Biochemist: Which surface does this antibody Fv cover on its target, a PKD domain of the human dyslexia-associated protein KIAA0319?

The target sequence is: RARAGGRHVLVLPNNSITLDGSRSTDDQRIVSYLWIRDGQSPAAGDVIDGSDHSVALQLTNLVEGVYTFHLRVTDSQGASDTDTATVEVQPD

The starting antibody is: VH: QVQLQESGPGLVKPSQTLSLTCSFSGFSLSTSNRVVGWIRQPSGKGLEWLAHIKSNGDINYNPSLKSRLTISKDTSKNQVSLKITSVTAADTAVYFCAHRYVQDRYYDYWGQGTLVTVSS VL: DIQMTQSTSSLSASVGDRVTITCRASQSIDGYLNWYQQKPGKAVKLLIYYTDFLQSGVPSRFSGSGSGTDYTLTISSLQQEDFATYFCQQSLELPWTFGQGTKLEIK

In silico complex, binder last:
């Protein structure tokens, strides 16, 4: 079961966050984590080096907007599940 | 409205250098989140990724061609250029430039392509 | 390099048909699989990213599935405008590589 961490709010100038997928659960071992920006979210911001396929997604340089990310987890038997998290970045 | 358009020489003689330009609009390489890549398609064949350049200047080349490729950007002109040295008939292809965001592992907008023929 | 194989180079179908196009990677690509559509003289169009996410503006009759090394693109009810060549592409590691394409033709 994917658990992406739900809704987050940042207020500028705070423009970085880590989305934590470690609460995801499965009767089988989780063998991959994949973080995917929803295509209608703002494309501003940076993903730190390969964190998009890690248990934790590290984002920097976010600008004002509402971001939606999908977390896909896949178990050792190839079964997958997806959950979403949002980050709302508000002006100061 | 991201748009990209390739331009090139059309015909190049073997052993010469092929120079291509990608002109784009709807985005700028002055922001830190953009990537422009070059992909080619020989006649009747699949697509081959050649290189990309990021807004921050980072570059990657396809290792099979790295010694012959040079990619560069001109941020003020909204252009990216690709040069391929020492061309042969195997370099005959349609050449595409394409846009993506740094955080996305897919090219979301492509140009229409430009044909380059290497022939005596 | 990760090699991508589309075992069917050409496929004939009629309007209204359900069509499935397959793609196999030489090693597991962890869902980093995109699908593109190419029509002659046109820019390449992204359809599906990361196995099963539909690009904005792409009709819902397109869907993707798969895991590990085996992936599929499905068109649930083929329309006249869907006759094109379809490419899969892995984006797990550079160089990003494409399948050889599957040309979908009118029967």
């Amino acid at each position: 079961r994917a658990r992406a961490g739900g809704r987050h709010v940042l207020v500028l100038p705070n423009n970085s966050i880590t989305l934590d997928g470690s609460r995801s659960t499965d009767d089988q071992r989780i063998v991959s984590y994949l973080w995917i920006r929803d295509g209608q979210s703002p494309a501003a911001g940076d993903v730190i080096d390969g964190s998009d396929h890690s248990v934790a997604l590290q984002l920097t340089n976010l600008v004002e907007g509402v971001y939606t990310f999908h977390l896909r987890v896949t178990d050792s038997q190839g079964a997958s599940d997806t959950d979403t998290a949002t980050v709302e970045v508000q002006p100061d | 409205q991201v748009q990209l358009q390739e331009s090139g020489p059309g015909l190049v003689k073997p052993s010469q250098t092929l120079s291509l330009t990608c002109s784009f609009s709807g985005f700028s390489l002055s922001t830190s989140n953009r990537v422009v890549g070059w992909i080619r398609q020989p006649s009747g064949k699949g697509l081959e990724w050649l290189a990309h350049i990021k807004s921050n200047g980072d570059i990657n080349y396809n290792p099979s061609l790295k010694s012959r490729l040079t990619i560069s950007k001109d941020t003020s002109k909204n252009q990216v250029s690709l040069k391929i040295t020492s061309v042969t008939a195997a370099d005959t292809a349609v050449y595409f430039c394409a846009h993506r965001y740094v955080q996305d592992r897919y090219y979301d907008y492509w140009g229409q392509g430009t044909l380059v023929t290497v022939s005596s | 390099d990760i090699q991508m194989t589309q075992s069917t180079s050409s496929l004939s179908a009629s309007v209204g048909d359900r069509v499935t196009i397959t793609c196999r990677a030489s090693q597991s690509i962890d869902g980093y699989l995109n699908w593109y559509q190419q029509k002659p003289g046109k820019a390449v169009k992204l359809l599906i990213y990361y196995t099963d996410f539909l690009q904005s503006g792409v009709p819902s009759r397109f869907s993707g599935s798969g895991s590990g090394t085996d992936y599929t693109l499905t068109i649930s009810s083929l329309q006249q405008e869907d006759f094109a060549t379809y490419f899969c592409q892995q984006s797990l590691e550079l160089p990003w590589t494409f399948g050889q394409g599957t040309k979908l033709e009118i029967k």

Structural biologist: It covers several strands and their adjoining loops. The light chain lies over the target's Leu34, Ile36, His70 and Arg72, while CDR-H3 reaches its Arg37, Ala43, Val47, Asp52 and His53. Numbering runs sequentially along each chain. All structures and binding effects here come from computation, not measurement.

Biochemist: With that antibody as the parent, what about heavy-chain Asn33 to Lys in CDR-H1 and light-chain Asp30 to Val in CDR-L1?

Structural biologist: Predicted affinity falls. The asparagine grazes the target's loop from Ala43 to Asp46, and the aspartate its Leu34. The mutant cannot be placed reliably, so the cause is unclear.

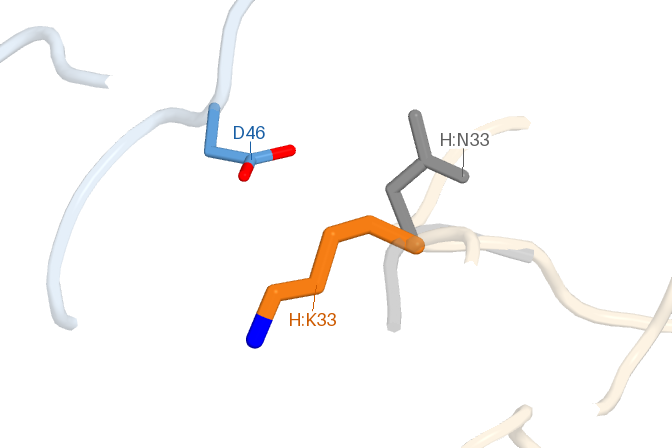
Heavy-chain Asn33 to Lys near target Asp46, with the parent overlaid on the new pose, the old side chain gray, the new orange and the target blue. In every panel, a dashed line is a polar contact in that particular model; the discussion ignores those that don't recur across predictions.

Biochemist: And heavy-chain Gln103 to Val, in CDR-H3?

Structural biologist: Predicted affinity hardly moves, so the parent stays. Glutamine meets the target's Arg37 and Val47 and hydrogen-bonds to its backbone at Ala43 and Ala44. Valine's side chain cannot make those bonds, but it keeps target Val47 and adds Asp46, which may compensate.

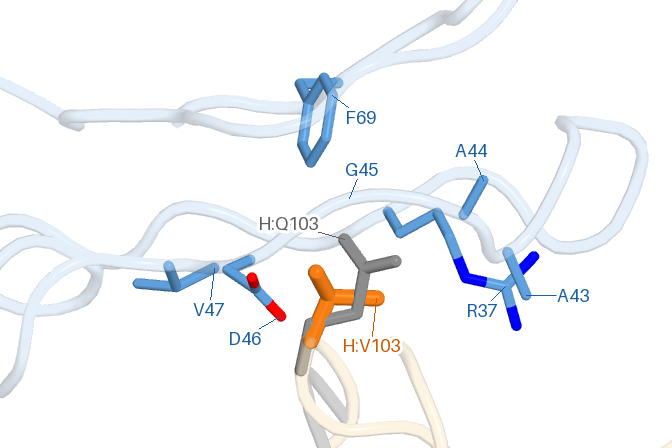
Heavy-chain Gln103 to Val, with target Arg37, Ala43, Ala44, Asp46 and Val47.

Biochemist: What about heavy-chain Arg105 to Gly in CDR-H3, with light-chain Tyr50 to Trp in CDR-L2?

Structural biologist: A large predicted loss. The arginine forms a salt bridge with target Asp52 and a hydrogen bond to His53, while the tyrosine rests on target Ile36. Removing one side chain or enlarging the other could be responsible, but the mutant has no trustworthy pose.

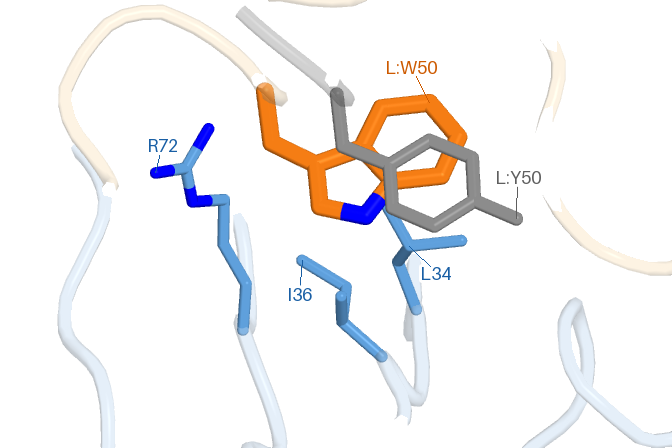
Light-chain Tyr50 to Trp, with target Leu34, Ile36 and Arg72.

Biochemist: Heavy-chain Tyr101 to Phe in CDR-H3, plus light-chain Gly31 to Met in CDR-L1?

Structural biologist: Predicted binding is much the same, and neither is kept. Phenylalanine retains target Ala43 and adds Arg37, and methionine reaches target Arg72. Heavy-chain Arg105 loses its salt bridge, perhaps offsetting that packing.

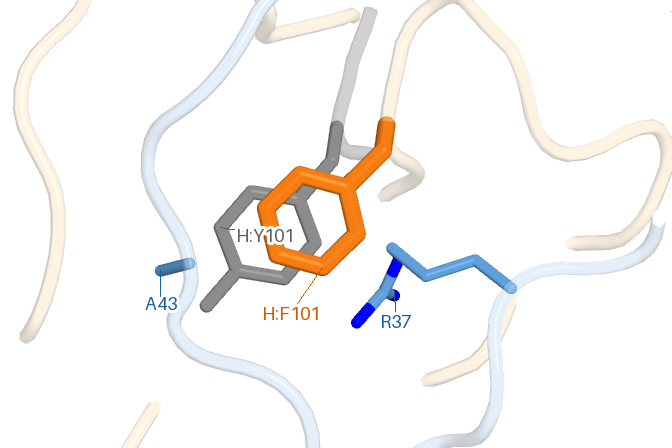
Heavy-chain Tyr101 to Phe, with target Arg37 and Ala43.

Biochemist: How about heavy-chain Asp58 to Asn in CDR-H2 and light-chain Asp52 to Asn in CDR-L2?

Structural biologist: No real change is predicted, so the parent stands. Heavy-chain position 58 makes no lasting target contact either way. The light-chain salt bridge to target Arg72 becomes a hydrogen bond, suggesting that a neutral polar partner suffices.

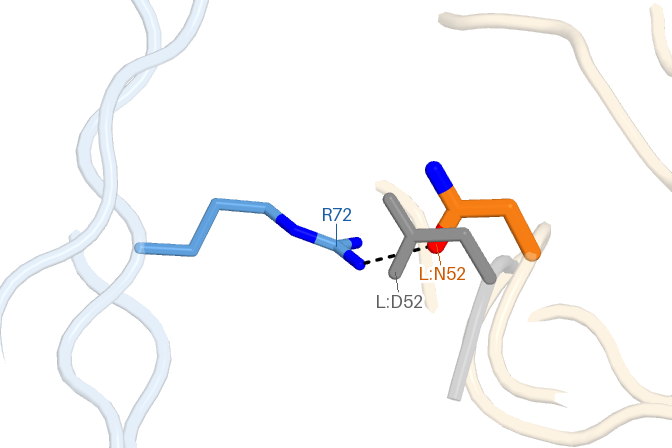
Light-chain Asp52 to Asn, with target Arg72.

Biochemist: And heavy-chain Tyr101 to Ile with light-chain Tyr32 to Glu, in CDR-L1?

Structural biologist: Predicted affinity rises sharply, and this mutant becomes the parent. Isoleucine still sits against target Ala43. Glutamate keeps the hydrogen bond to target His53 but gives up the ring's packing there and on Leu34. Elsewhere, heavy-chain Ser32 gains a hydrogen bond to target Asp46, and heavy-chain Gln103 one to the target's Trp35 backbone. Smaller side chains may let the loops settle better, though neither substitution can take sole credit.

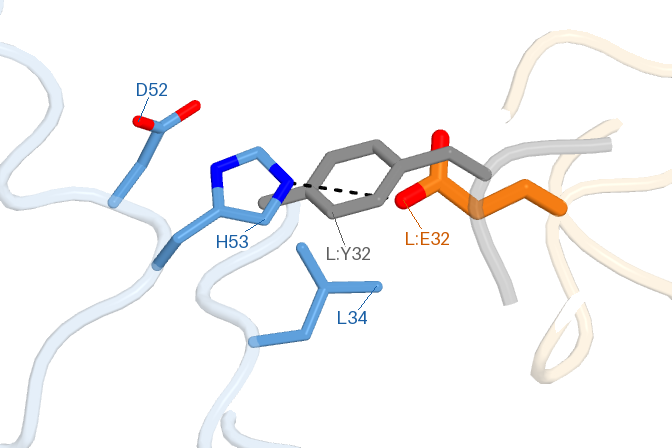
Light-chain Tyr32 to Glu, with target Leu34, Asp52 and His53.

Biochemist: What does light-chain Gly31 to Met do alone?

Structural biologist: It is predicted to improve binding slightly, and joins the parent. Glycine only skims target Arg72, whereas methionine lies against it. Arginine has a hydrocarbon stem beneath its charge, which plausibly suits a flexible nonpolar neighbour.

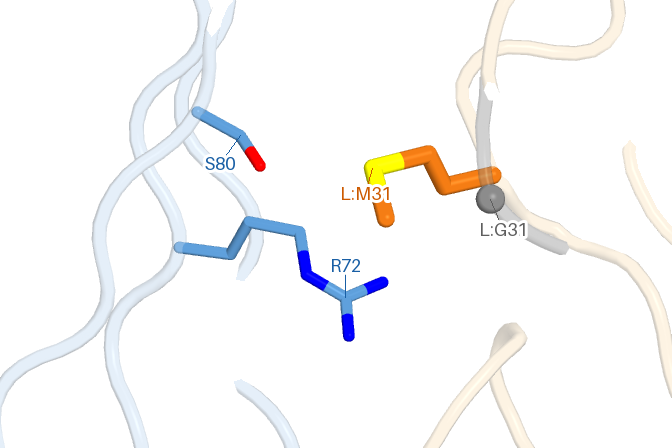
Light-chain Gly31 to Met, with target Arg72 and Ser80.

Biochemist: And light-chain Tyr49 to Ser, in the framework?

Structural biologist: Expected affinity holds level, and tyrosine stays. Serine loses the packing against target Ile36 and the hydrogen bond to its Gly39 backbone. A new contact between light-chain Ser56 and target Gln40 may partly compensate.

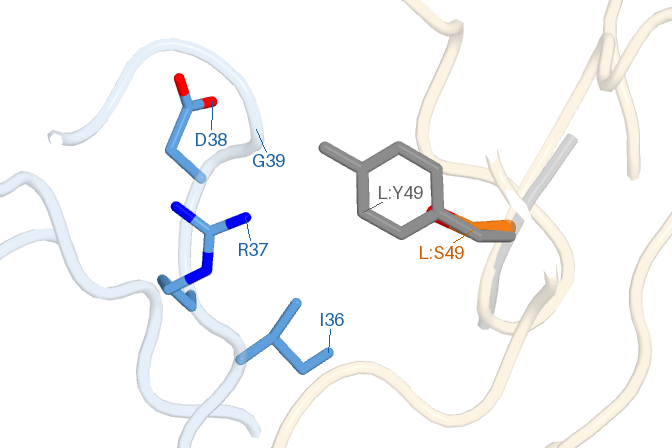
Light-chain Tyr49 to Ser, with target Ile36 through Gly39.

Biochemist: Heavy-chain Gln103 to Asn, with light-chain Leu92 to Arg in CDR-L3?

Structural biologist: The pair is predicted to be neutral and is dropped. The shorter amide keeps target Val47 and hydrogen-bonds to its Asp52 instead of the Trp35 backbone, possibly an even trade. Light-chain position 92 has no stable target contact before or after.

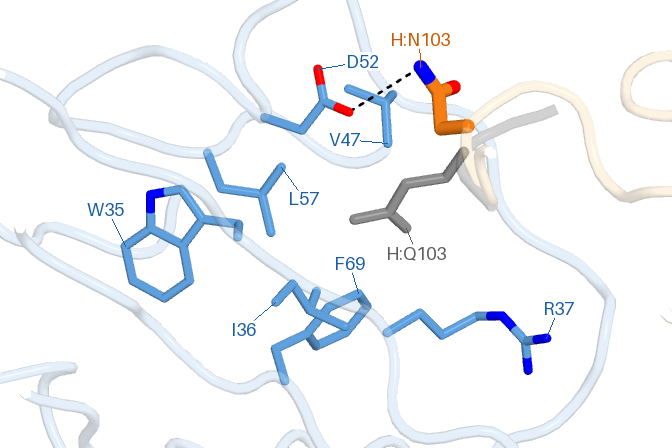
Heavy-chain Gln103 to Asn, with target Trp35, Val47 and Asp52.

Biochemist: What of heavy-chain Thr31 to Ser in CDR-H1 and heavy-chain Val102 to Thr in CDR-H3?

Structural biologist: Predicted affinity is essentially unchanged, and the parent remains. Neither position engages the target consistently, with old or new side chains.

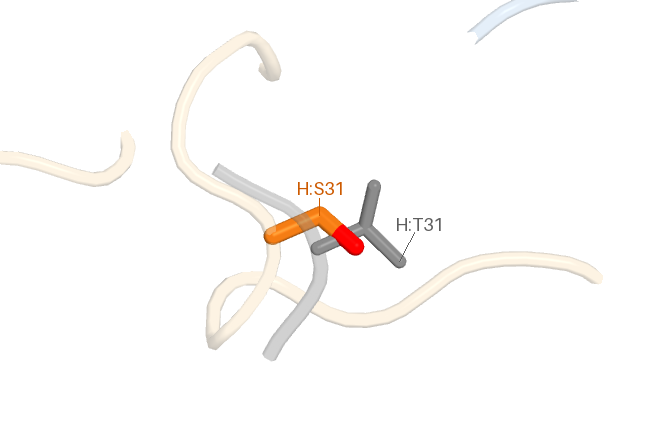
Heavy-chain Thr31 to Ser, with no target residue close enough to draw.

Biochemist: Heavy-chain Asn56 to Ser in CDR-H2, together with heavy-chain Ile101 to Leu?

Structural biologist: Little difference is predicted, so neither carries forward. The CDR-H2 position makes no steady contact, while leucine keeps target Ala43 and adds Arg37. Heavy-chain Asn33 and Gln103 lose hydrogen bonds to the target's backbone at Gly45 and Trp35, so those bonds seem dispensable here.

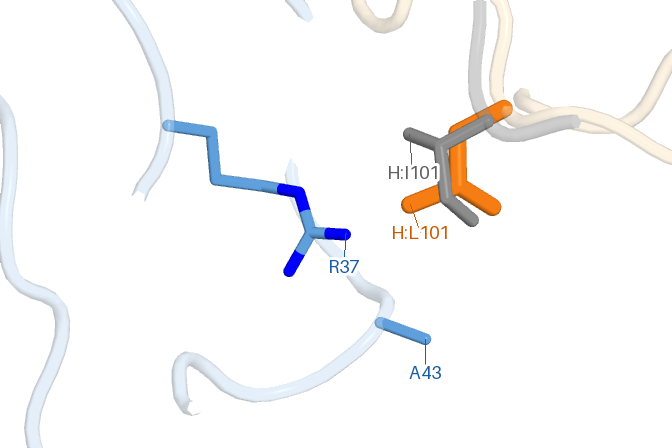
Heavy-chain Ile101 to Leu, with target Arg37 and Ala43.

Biochemist: And heavy-chain Ile101 to Tyr with heavy-chain Arg105 to Tyr?

Structural biologist: That is expected to reduce affinity. The tyrosines preserve contact with target Ala43 and His53 respectively, and the second hydrogen-bonds to target Asp52. The same backbone bonds vanish as in the previous mutant, so they cannot alone explain it. Added bulk or the lost positive charge might.

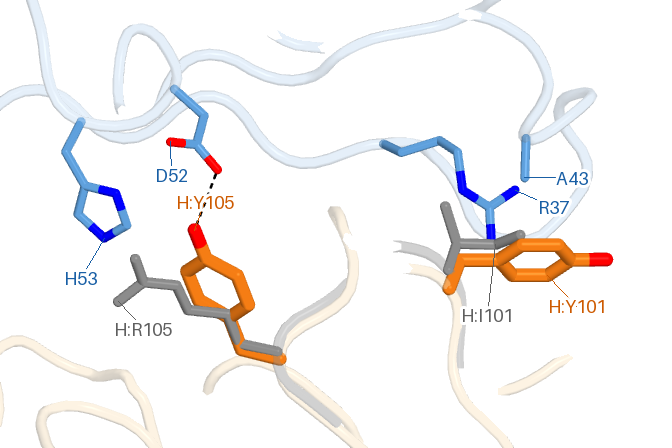
Heavy-chain Ile101 to Tyr and Arg105 to Tyr, with target Arg37, Ala43, Asp52 and His53.

Biochemist: What about heavy-chain Ile101 to Leu by itself?

Structural biologist: Predicted binding is comparable, and isoleucine stays. Leucine again touches target Arg37 as well as Ala43, so either branched hydrophobic shape appears to fit.

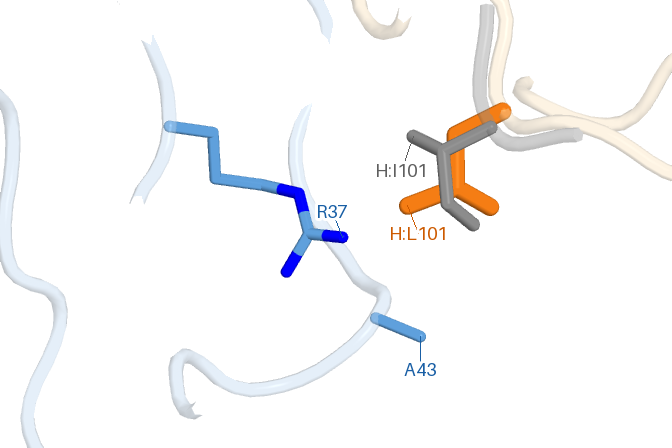
Heavy-chain Ile101 to Leu, beside target Arg37 and Ala43.

Biochemist: Light-chain Met31 to Gly, plus light-chain Leu92 to His?

Structural biologist: There is no clear predicted gain or loss, so the parent stands. Glycine replaces methionine's packing against target Arg72 with a backbone hydrogen bond, perhaps making up for it. Histidine, like leucine, finds no steady partner on the target.

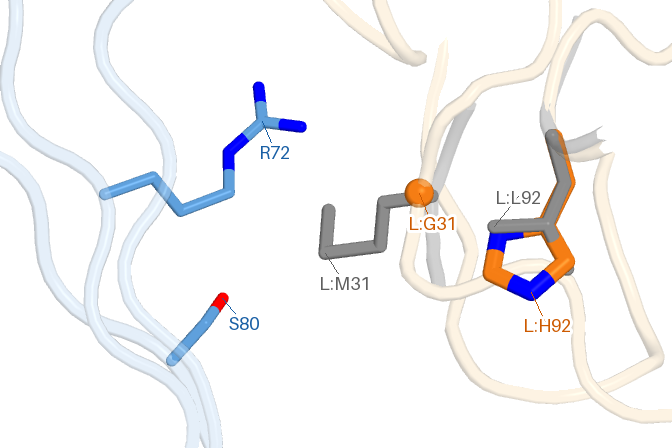
Light-chain Met31 to Gly and Leu92 to His, with target Arg72 and Ser80.

Biochemist: And light-chain Glu32 to Tyr with light-chain Asp52 to Asn?

Structural biologist: Modelled affinity stays about level, and neither is adopted. Tyrosine keeps the hydrogen bond to target His53 and restores packing there and on Leu34, while asparagine hydrogen-bonds to target Arg72. This suggests the glutamate is not essential to the earlier predicted gain.

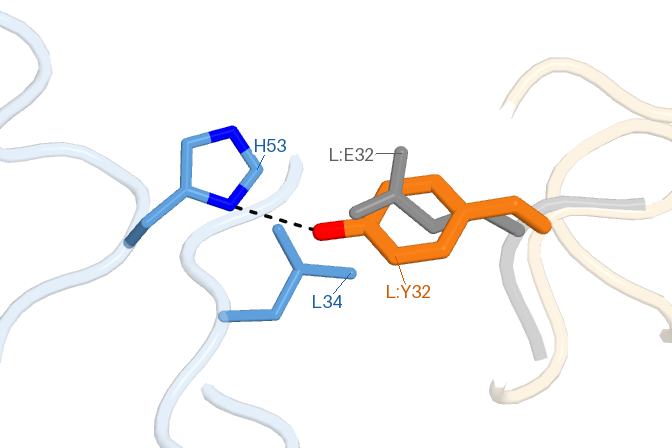
Light-chain Glu32 to Tyr, with target Leu34 and His53.

Biochemist: What about light-chain Tyr50 to Gln and Phe53 to Val, both in CDR-L2?

Structural biologist: Predicted affinity falls steeply. In the parent, the tyrosine covers target Leu34 and Ile36, and the phenylalanine its Ile36 and His70. Smaller replacements probably cover this largely hydrophobic patch poorly, although the mutant's placement is uncertain and the two effects cannot be separated.

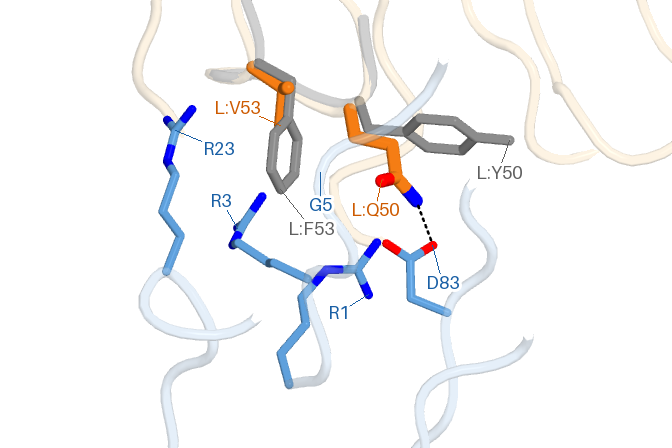
Light-chain Tyr50 to Gln and Phe53 to Val, with the parent overlaid on the new pose near target Arg1, Arg3, Gly5, Arg23 and Asp83.

Biochemist: Heavy-chain Gln103 to Leu with light-chain Glu32 to Tyr?

Structural biologist: Together they are predicted to impair binding severely. Leucine keeps target Val47 and Asp52 but cannot bond to its Trp35 backbone, and tyrosine meets target Leu34 without bonding to His53. Heavy-chain Asn33 and light-chain Tyr49 also lose bonds to the target's backbone. Other mutants tolerate each of these losses, so their accumulation may be what matters.

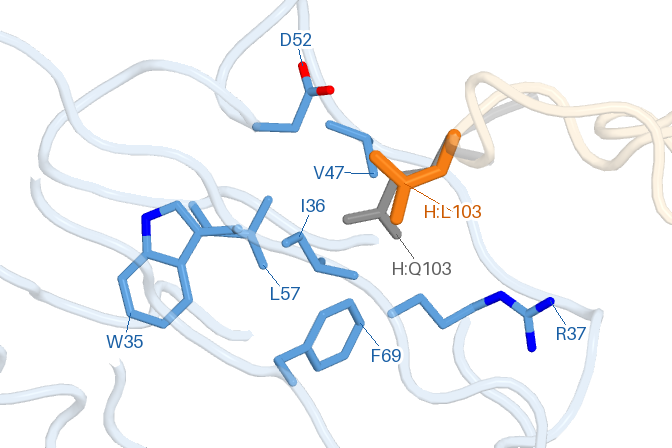
Heavy-chain Gln103 to Leu, with target Trp35, Val47 and Asp52.

Biochemist: And heavy-chain Gln103 to Trp, with light-chain Thr51 to Gln in CDR-L2?

Structural biologist: That gives a predicted loss. Tryptophan reaches the target's Arg37, Val47, Leu57, Leu59 and Phe69, but the bond to its Trp35 disappears, as do hydrogen bonds from heavy-chain Ser32 and Asn33. The large ring may displace neighbouring loops. Light-chain position 51 only brushes target Arg72 either way, though it could contribute.

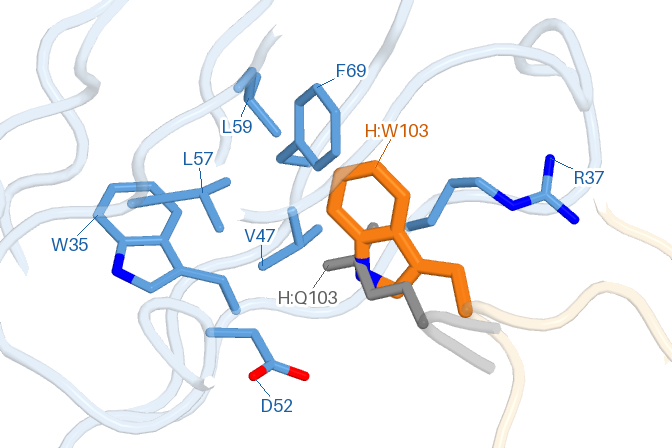
Heavy-chain Gln103 to Trp, with target Trp35, Arg37, Val47, Leu57, Leu59 and Phe69.

Biochemist: What about light-chain Asp30 to Leu with light-chain Leu92 to Arg?

Structural biologist: They are expected to enhance affinity slightly, and both are kept. Neither old residue has a steady target contact, while the new leucine grazes target Ser32 and Thr74, and the arginine its His53. Heavy-chain Arg105 gains a hydrogen bond to that histidine, and light-chain Glu32 settles against target Leu34, so the effect may be indirect.

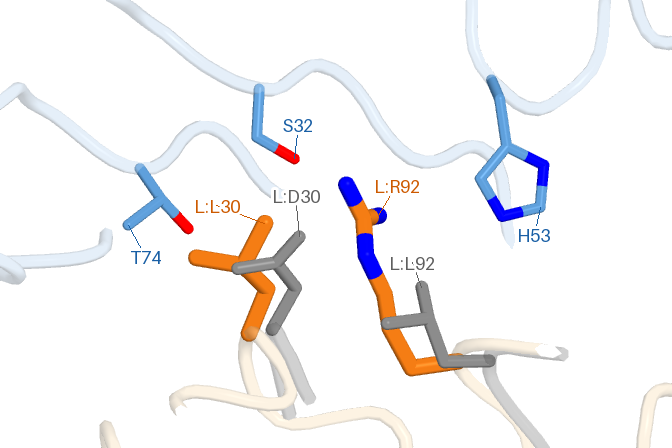
Light-chain Asp30 to Leu and Leu92 to Arg, with target Ser32, His53 and Thr74.

Biochemist: Which design comes out best overall?

Structural biologist: That mutant, which carries heavy-chain Ile101 and light-chain Leu30, Met31, Glu32 and Arg92. It shows a large predicted gain over the start, with moderate confidence in the modelled interface.

Its sequence is: VH: QVQLQESGPGLVKPSQTLSLTCSFSGFSLSTSNRVVGWIRQPSGKGLEWLAHIKSNGDINYNPSLKSRLTISKDTSKNQVSLKITSVTAADTAVYFCAHRIVQDRYYDYWGQGTLVTVSS VL: DIQMTQSTSSLSASVGDRVTITCRASQSILMELNWYQQKPGKAVKLLIYYTDFLQSGVPSRFSGSGSGTDYTLTISSLQQEDFATYFCQQSRELPWTFGQGTKLEIK

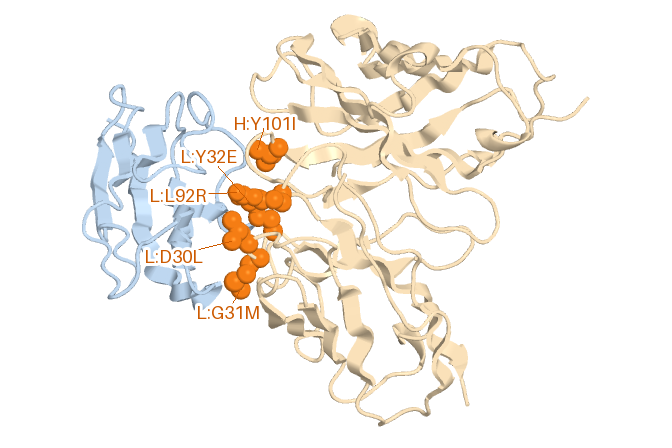
The final complex, with the target pale blue, the antibody pale orange and side chains that differ from the start as orange spheres.

Biochemist: So what does this target want from a binder?

Structural biologist: On the target's strands, the predictions favor light-chain Tyr50 and Phe53 over the patch around Ile36. Target Arg72 suits aspartate or asparagine at light-chain 52, with a small benefit from methionine at light-chain 31.

They also favor isoleucine or leucine at heavy-chain 101, against target Ala43, alongside a hydrogen-bonding partner for target His53 at light-chain 32. Heavy-chain 103 suits glutamine beside target Val47, with asparagine and valine tolerated where tried. Heavy-chain Asp104 pairs with target Arg37, though it is never varied, and heavy-chain Arg105 engages target His53. At the rim, light-chain Leu30 and Arg92 together add a little.

The predictions disfavor removing both CDR-L2 rings at light-chain 50 and 53, replacing heavy-chain Arg105, and introducing leucine or tryptophan at heavy-chain 103, tryptophan at light-chain 50, or heavy-chain Lys33 with light-chain Val30. Each of those warnings comes from paired substitutions, so none fixes the blame on a single residue.